The starting design is an antibody Fv set against a putative snRNP Sm-like protein, with both its heavy chain (HC) and light chain (LC) making contact.

Target: MDQARPLDALNRGRDKRVIIDLKNSKQFIGTLKAFDIHINTVLEDAEERVDGEAKRKLGTVFIRGDTIVSISLEK

Starting design: VH: QITLKESGPTLVKPTQTLTLTCTFSGFSLENLTNAVSWIRQPPGKALEWLALIRGEAGSDNNPSLKSRLTVTKDTSKNQVVLTMTNMDPVDTATYYCARFHIRLQFDYWGQGTLVTVSS VL: DIQMTQSPSSLSTSVGDRVTITCRASQGISNYLAWYQQKPGKAPKLLIYEASSLQSGVASRFSGSGSGTDFTFTISSLQPEDVATYFCQQHDEYPLTFGQGTKLEIK

Structure prediction before any mutation:
């Protein structure tokens, strides 16, 4: 197998712009810089969105893995 | 709502190739957290993971079956196809497709389809 | 491959009793363990992920604990609808592997 662990799938998003959907229906869009074994993530140049609209521009954001529903590559 | 459904033949002769299709809805293979997986269960026995496939990657196959399994996808139809060659009576099982989430694991399953390999 | 060993293989107990099922991994898997319920003729249903996190919509009488190699699944007060087979599953490494199951019955 090319990947030894299921978590390694996240490496495809490293240093790319990602969209993170949260349980509370908020989104963060930013550059995926780091993640750990619990899917805690660090985004750079992050933006918080609600209902598709930008609400806050953030620099570096730490997002708890247990709040994350999905991580997608930004088109 | 997330749904998955298996379709394909329920009876296969030894040495034939099994082809099963998983049709899913309610989620996308385009995100990094989702995959579609094939899992089988022989009657009265444990579940066996067969493979999974992600949107921008090939499949990860169980190495115990590696040369027999091919998993492909058609994202325009929300379908994933399992092809398993050289079927044998020991491959008789219920075959499931399921949504795999890297945190939530197999949180949505199809109803399963029993495939009998008669000899 | 990581082997998952469950015990007991079957269990018969009374409504209202506390049920405990254990799962042991052949190597450390951190908290990368899930628990499933499977009723006859049905697909498995996820109950617990990450060893101890309760899936949405799952009754609070179900719980899980453990890390590393030793994991425990508990039903605090058995209900009639809990008659099923219960499986653990690891996701630390491919291939993903399941325990052989524990069949739970009511006396």
């Amino acid at each position: 197998m090319d990947q030894a662990r299921p978590l390694d799938a996240l490496n495809r998003g490293r240093d790319k712009r990602v969209i993170i959907d949260l349980k509370n229906s908020k989104q963060f869009i930013g550059t995926l810089k780091a993640f750990d074994i619990h899917i805690n993530t660090v985004l750079e140049d992050a933006e918080e969105r609600v209902d598709g609209e930008a609400k806050r521009k953030l620099g570096t954001v730490f997002i708890r893995g247990d709040t994350i529903v999905s991580i997608s590559l930004e088109k | 709502q997330i749904t998955l459904k298996e379709s394909g033949p329920t009876l296969v002769k030894p040495t034939q190739t099994l082809t099963l299709t998983c049709t899913f809805s309610g989620f996308s293979l385009e995100n990094l957290t989702n995959a579609v997986s094939w899992i089988r269960q022989p009657p009265g026995k444990a579940l066996e993971w067969l493979a999974l496939i992600r949107g921008e990657a090939g499949s990860d196959n169980n190495p115990s079956l590696k040369s027999r399994l091919t998993v492909t996808k058609d994202t325009s139809k929300n379908q994933v196809v399992l092809t398993m060659t050289n079927m044998d009576p020991v491959d008789t099982a219920t075959y499931y497709c399921a949504r795999f989430h890297i945190r939530l694991q197999f949180d949505y399953w199809g109803q399963g389809t029993l495939v009998t390999v008669s000899s | 491959d990581i082997q998952m060993t469950q015990s007991p293989s079957s269990l018969s107990t009374s409504v209202g009793d506390r049920v405990t099922i254990t799962c042991r991994a052949s190597q450390g898997i951190s908290n990368y363990l899930a628990w499933y319920q499977q009723k006859p003729g049905k697909a498995p249903k996820l109950l617990i992920y990450e060893a101890s996190s309760l899936q949405s919509g799952v009754a609070s009488r179900f719980s899980g604990s453990g890390s590393g190699t030793d994991f425990t699944f508990t039903i605090s007060s058995l209900q009639p609808e809990d008659v099923a087979t219960y499986f653990c599953q690891q996701h630390d490494e491919y291939p993903l592997t399941f325990g052989q199951g524990t069949k739970l019955e009511i006396k």

Binder residues are marked HC or LC and numbered sequentially along each chain, not by an antibody scheme. All structures and effects on binding here are computed predictions, not measurements.

HC Asn31, Leu32 and Thr33 lie along the target strand running from Val69 to Leu73. In CDR-H3, HC Phe100, Ile102 and Arg103 together reach target Pro6, Leu10, Ile39 and Gly65. The light chain meets the target's N-terminal stretch, where LC Asp92 forms a salt bridge with target Arg5.

## Variant 1: LC Y94M

In CDR-L3, LC Tyr94 rests against target Ala4, Arg5 and Pro6, sharing a backbone hydrogen bond with Ala4. What happens when flexible methionine replaces the ring?

Prediction: The variant is predicted to bind worse, so the starting design remains the reference for comparison. Its placement is uncertain, but a flat ring may cover this stretch better than a narrow chain.

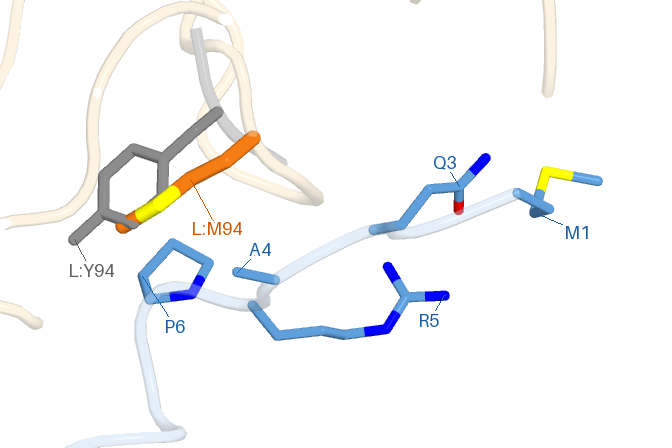
LC Y94M beside target Ala4, Arg5 and Pro6, with the old side chain gray, the new one orange and target residues blue. Dashes in these pictures mark polar contacts in a single prediction; the discussion ignores those that don't recur across predictions.

## Variant 2: HC R103P

HC Arg103 touches target Ile39 and Gly65 and hydrogen-bonds to the backbone of His38 and Gly65. How does rigid proline fare here?

Prediction: This change is predicted to be deleterious and is dropped. No reliable binding arrangement emerges. Proline lacks arginine's reach and hydrogen-bond donors, which could account for the loss.

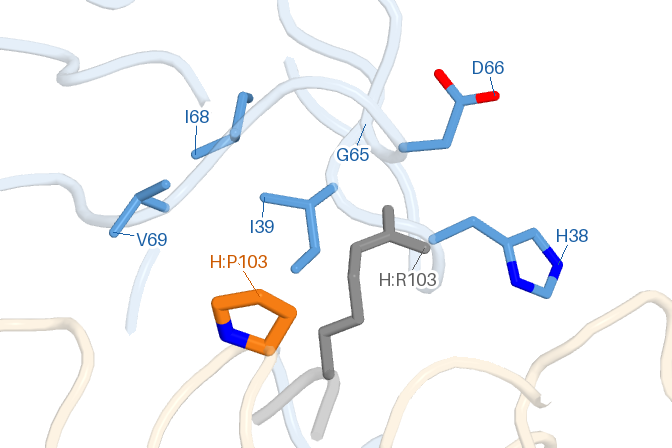
HC R103P with target His38, Ile39, Gly65 and Asp66.

## Variant 3: LC Y94W

Tryptophan keeps an aromatic face where LC Tyr94 meets target Ala4, Arg5 and Pro6. What does the larger ring system do?

Prediction: Binding is predicted to be worse, and tyrosine stays. The new contacts cannot be read with confidence, though the site seems to depend on shape as well as aromatic character.

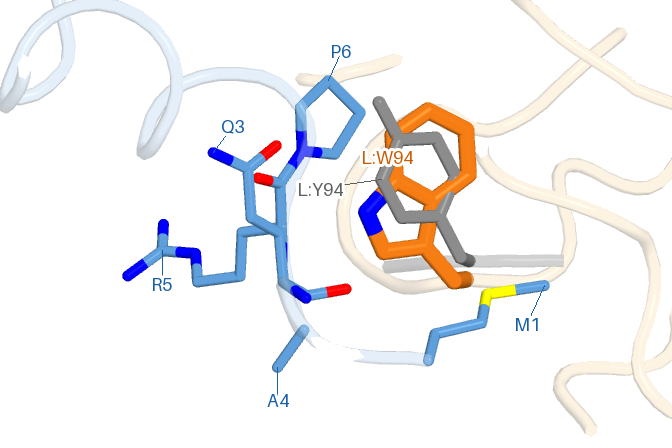
LC Y94W laid onto the reference pose, near target Ala4, Arg5 and Pro6.

## Variant 4: HC T33S

HC Thr33, in CDR-H1, sits against target Ser70 and Ile71. Serine keeps its hydroxyl and removes a methyl group. Does that matter?

Prediction: Serine is predicted to be deleterious and is not kept. The modelled complex is uncertain, but the smaller side chain plausibly offers too little nonpolar surface to the strand.

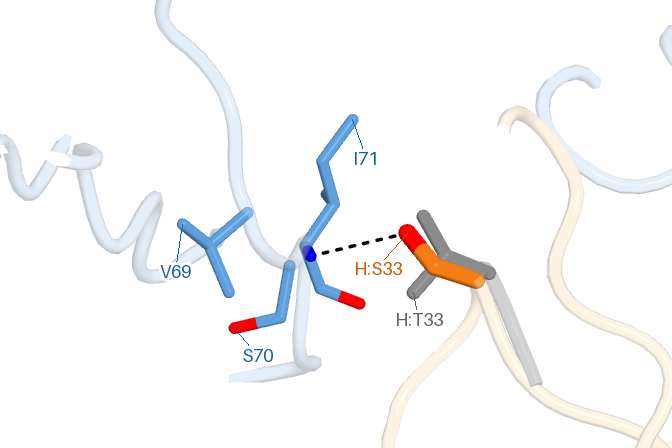
HC T33S beside target Val69, Ser70 and Ile71.

## Variant 5: HC F100S

The ring of HC Phe100 leans on target Pro6. What follows if it becomes a small, polar serine?

Prediction: The variant is predicted to bind worse, leaving the reference unchanged. It has no dependable placement. Aromatic faces pair well with proline rings, and losing that pairing is a likely cost.

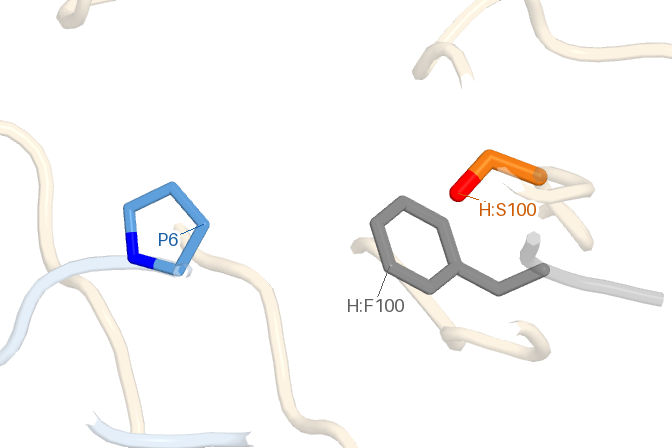
HC F100S next to target Pro6.

## Variant 6: LC N31S

LC Asn31, in CDR-L1, only grazes target His38. What comes of shortening it to serine?

Prediction: The change is predicted to be beneficial, and this variant becomes the reference. LC Ser31 makes no consistent contact with the target, so the contacts do not explain the gain.

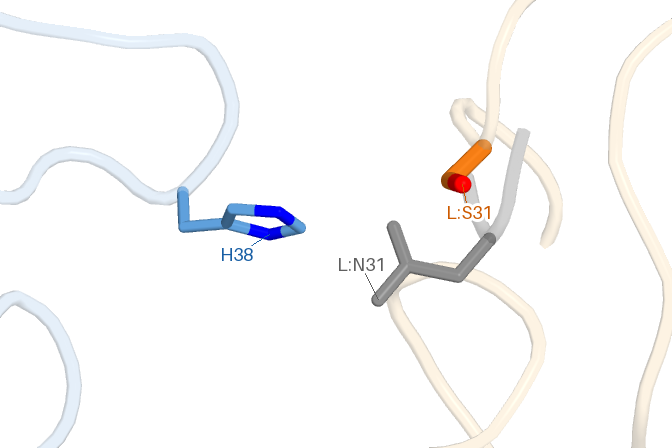
LC N31S near target His38.

## Variant 7: LC Y94L

In the new reference, LC Tyr94 covers target Gln3, Arg5 and Pro6 and retains its backbone bond to Ala4. How does branched, nonpolar leucine compare?

Prediction: This variant is predicted to bind worse and is set aside. The backbone bond survives but the packing disappears, and HC Arg54 now lies near the like charge of target Arg12. Taken with methionine and tryptophan, the result suggests a specific fit for tyrosine.

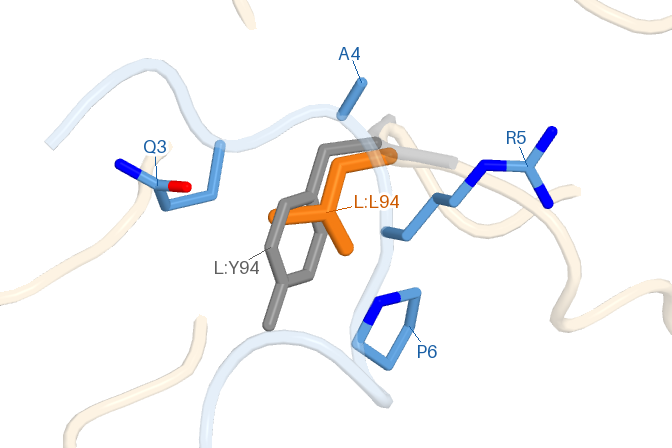
LC Y94L with target Gln3, Ala4, Arg5 and Pro6.

## Variant 8: LC Y32F

LC Tyr32, in CDR-L1, lies against target Ile37. Phenylalanine removes only its hydroxyl. What is the effect?

Prediction: Binding is predicted to be far worse, with no trustworthy arrangement, so tyrosine is retained. It hydrogen-bonds to the backbone of target Ile37 in the starting design, hinting at a polar role. The current reference lacks that bond, however, so the explanation is tentative.

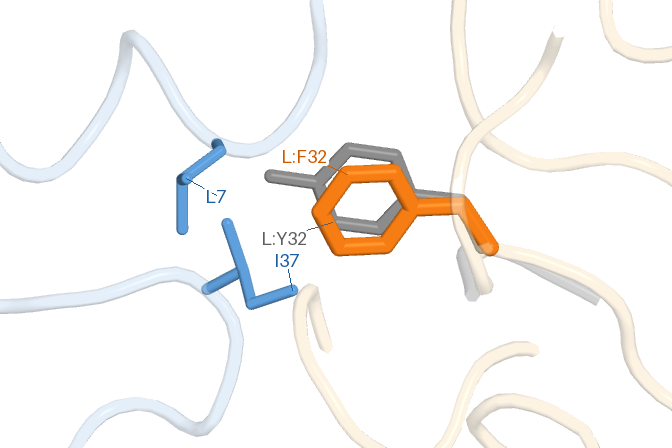
LC Y32F laid onto the reference pose, beside target Leu7 and Ile37.

## Variant 9: HC R103V

HC Arg103 now contacts target Ile39, Gly65 and Asp66. How does a compact, hydrophobic valine suit this patch?

Prediction: Valine is predicted to be strongly deleterious and is discarded. Its contacts are unresolved, but it is probably too short to span the patch, and it offers no charge to complement target Asp66.

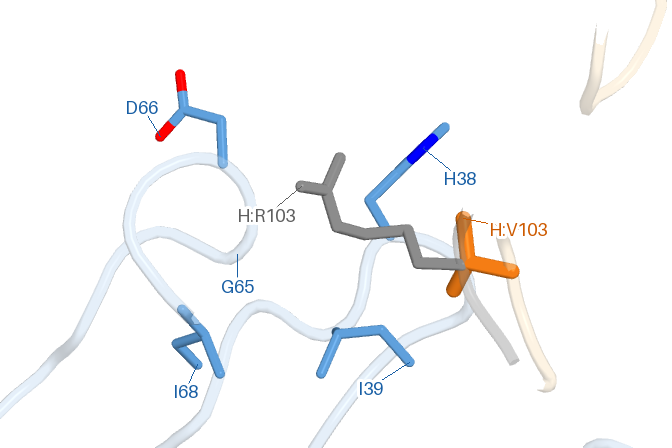
HC R103V among target Ile39, Gly65 and Asp66.

## Variant 10: HC R103Y

Tyrosine is large and has a polar tip. What if it takes the place of HC Arg103 against target Ile39, Gly65 and Asp66?

Prediction: The variant is predicted to bind far worse and cannot be placed reliably, so arginine stays. The three replacements together suggest that the site favors a long, flexible, positive side chain.

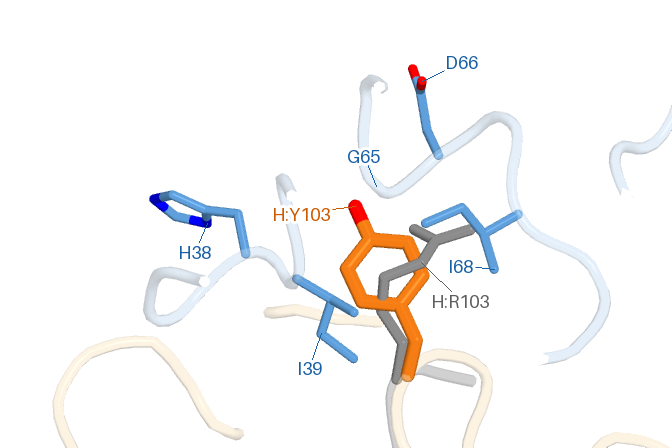
HC R103Y among target Ile39, Gly65 and Asp66.

## Variant 11: HC R54S

In CDR-H2, HC Arg54 rests on Ala9 of the target's N-terminal helix. Serine removes both bulk and charge. Which way does binding move?

Prediction: It is predicted to become far worse, and the reference holds. With no clear structure to inspect, one reasonable inference is that serine cannot reach the helix.

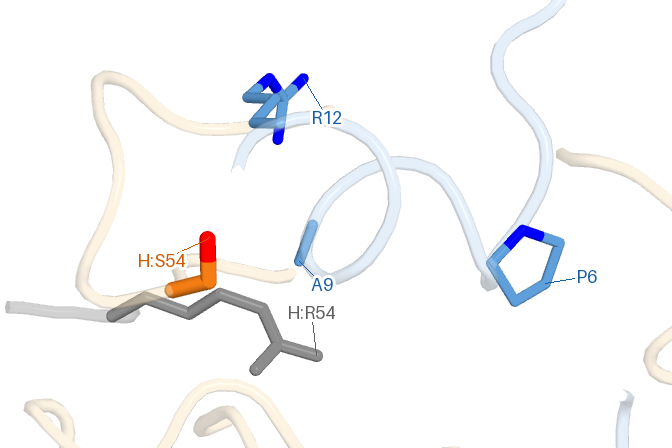
HC R54S facing target Pro6, Ala9 and Arg12.

## Variant 12: HC D60S

HC Asp60, also in CDR-H2, makes only glancing contact with target Gln3. What does exchanging its carboxylate for a serine hydroxyl do?

Prediction: The change is predicted to be strongly deleterious and is not carried forward. The complex becomes uncertain, and so faint a contact does not explain so large an effect.

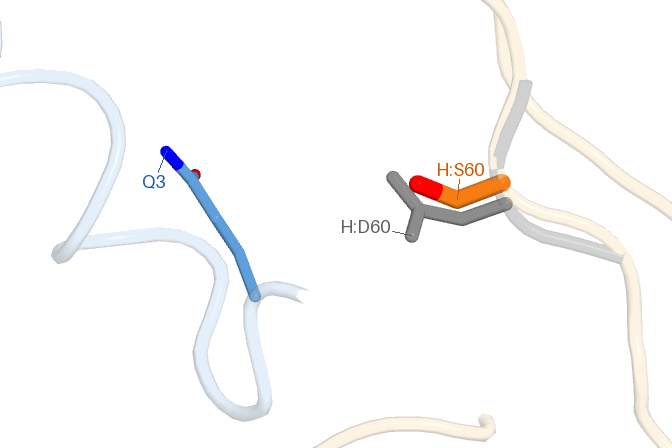
HC D60S laid onto the reference pose, near target Gln3.

## Variant 13: HC R54W

Suppose HC Arg54, on target Ala9, becomes a broad, uncharged tryptophan. How does that suit the helix?

Prediction: This variant is predicted to bind better and takes over as the reference. HC Trp54 keeps the contact with target Ala9, while HC Leu32 loses its packing against target Leu10. Given the serine result, bulk appears more useful here than positive charge, which may be unwelcome near target Arg12.

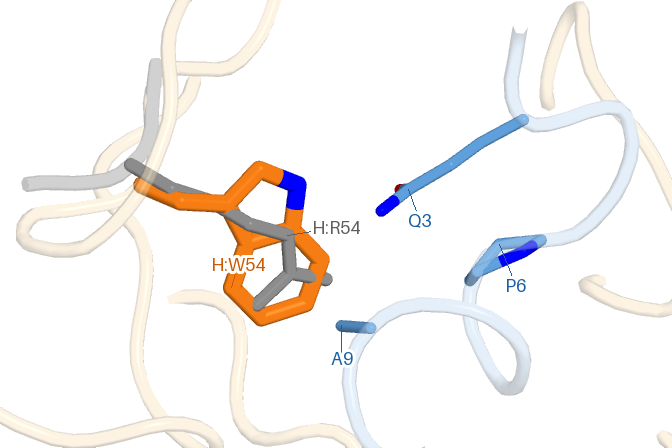
HC R54W facing target Gln3, Pro6 and Ala9.

## Variant 14: HC T33L

HC Thr33 still touches target Ser70 and Ile71. Leucine gives up the hydroxyl for a longer hydrocarbon side chain. How does that trade turn out?

Prediction: Leucine is predicted to be beneficial and joins the reference. It keeps both contacts and adds target Leu10 and Ile39, apparently filling hydrophobic space beyond the reach of threonine or serine.

Neighboring contacts shift too. HC Asn31 leaves target Ser72 and hydrogen-bonds to the backbone of Val69 and Ile71, while HC His101 loses its bond to target Val69. HC Trp54 gains contact with target Arg12, and HC Arg103 is no longer close to the positive target Lys23.

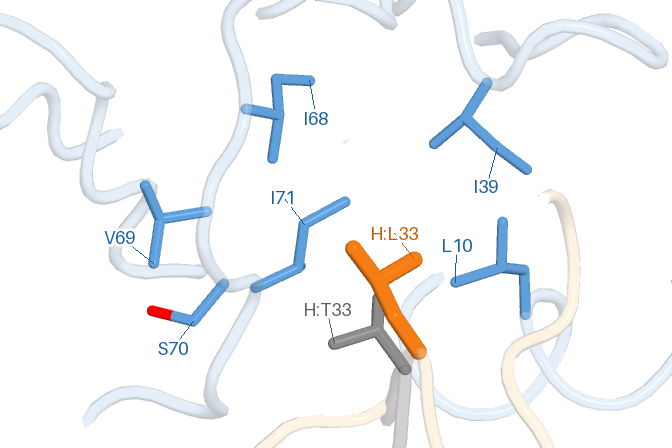
HC T33L with target Leu10, Ile39, Ser70 and Ile71.

## Variant 15: LC S53T

LC Ser53, in CDR-L2, has no lasting contact with the target. Does threonine's extra methyl group make a difference?

Prediction: The change is predicted to be about neutral and is not adopted. Threonine makes no stable contact either. Elsewhere, HC Arg103 meets target Asp66, LC Tyr32 hydrogen-bonds to target Arg5 and LC Tyr94 touches target Gln3, so added contacts need not mean better predicted binding.

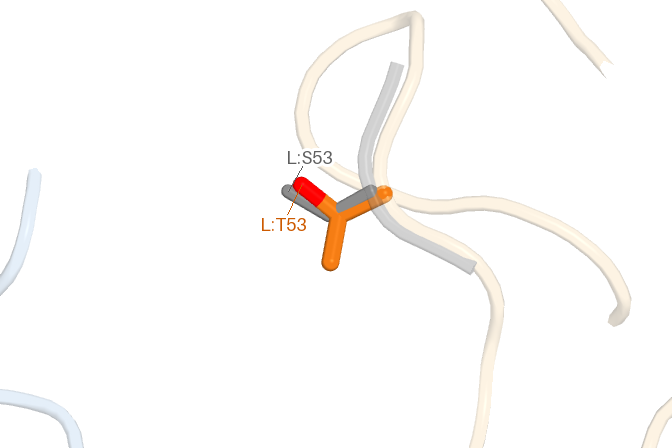
LC S53T, with no target residue close enough to draw.

## Variant 16: HC Q105G

HC Gln105 belongs to CDR-H3 but does not consistently touch the target. What happens when glycine removes the side chain altogether?

Prediction: Binding is predicted to be better, making this the new reference. Glycine also stays clear of the target. However, HC Trp54 gains contact with target Pro6, HC Arg103 reaches target Asp66, and LC Tyr32 hydrogen-bonds to the backbone of target Ile37, while HC Ile102 parts from target Ile39. The benefit is probably indirect, perhaps because the loop can settle differently.

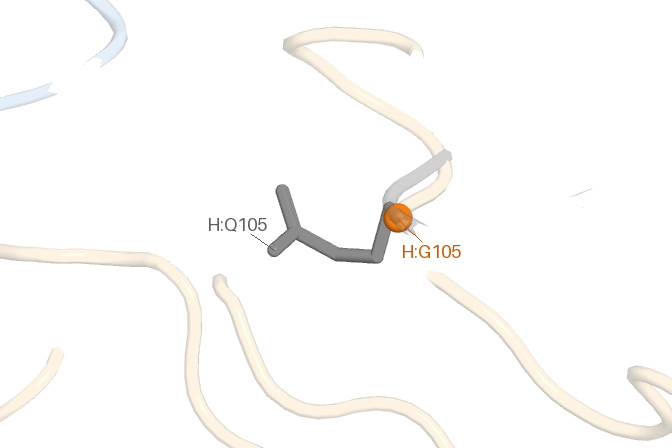
HC Q105G, with no target residue within drawing range.

## Variant 17: LC S53T

With HC Gly105 in place, LC Ser53 still has no regular partner on the target. Does threonine behave differently in this setting?

Prediction: It is again predicted to be essentially neutral, and serine stays. Neither residue engages the target steadily, which probably explains the indifference.

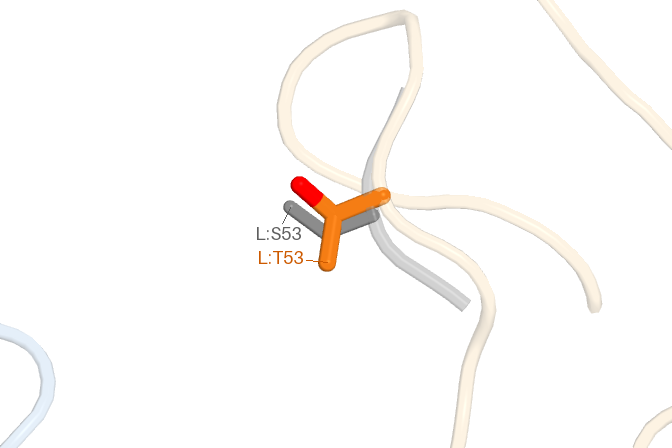
LC S53T in close-up, with no target residue near enough to show.

## What the target wants

The best design is variant 16, which carries LC N31S with HC R54W, T33L and Q105G. It is predicted to bind far better than the starting design, and its interface is modelled with confidence.

Final design: VH: QITLKESGPTLVKPTQTLTLTCTFSGFSLENLLNAVSWIRQPPGKALEWLALIWGEAGSDNNPSLKSRLTVTKDTSKNQVVLTMTNMDPVDTATYYCARFHIRLGFDYWGQGTLVTVSS VL: DIQMTQSPSSLSTSVGDRVTITCRASQGISSYLAWYQQKPGKAPKLLIYEASSLQSGVASRFSGSGSGTDFTFTISSLQPEDVATYFCQQHDEYPLTFGQGTKLEIK

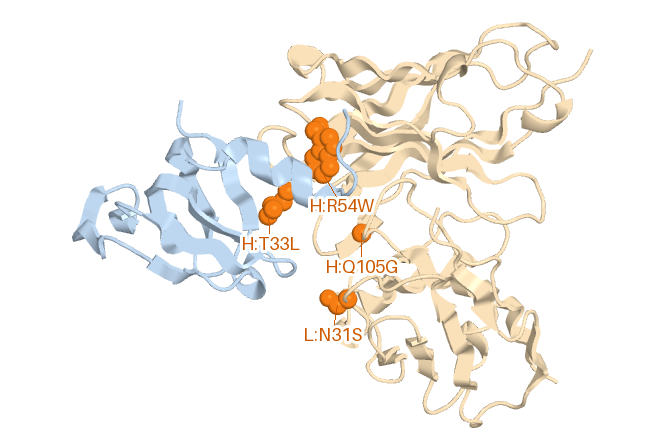
The whole final complex, with the target pale blue, the binder pale orange and side chains that differ from the start as orange spheres.

The predictions favor a binder that combines backbone hydrogen bonds along the target's strand with nonpolar packing beside it. HC Asn31 and Leu32 supply the bonds, while leucine at HC 33 reaches target Leu10, Ile39 and Ile71.

Around the N-terminal helix, they favor well-fitted aromatic rings. HC Trp54 spans target Pro6, Ala9 and Arg12, and HC Phe100 and LC Tyr94 also converge on that proline. Nearby, LC Asp92 keeps its salt bridge to target Arg5, although no variant tests it.

At the target's loop from Ile37 to Ile39, the preference is for side chains that can both pack and make polar contacts. That means tyrosine at LC 32 and arginine at HC 103, which also meets target Asp66, though it ends up near the like charge of target Lys23. Away from direct contact, serine at LC 31, glycine at HC 105 and aspartate at HC 60 are favored for less certain reasons.

The predictions argue against shrinking HC 33, 54 or 100 to serine, removing the hydroxyl of LC Tyr32 or the carboxylate of HC Asp60, and assuming that another large side chain can stand in for LC Tyr94 or HC Arg103.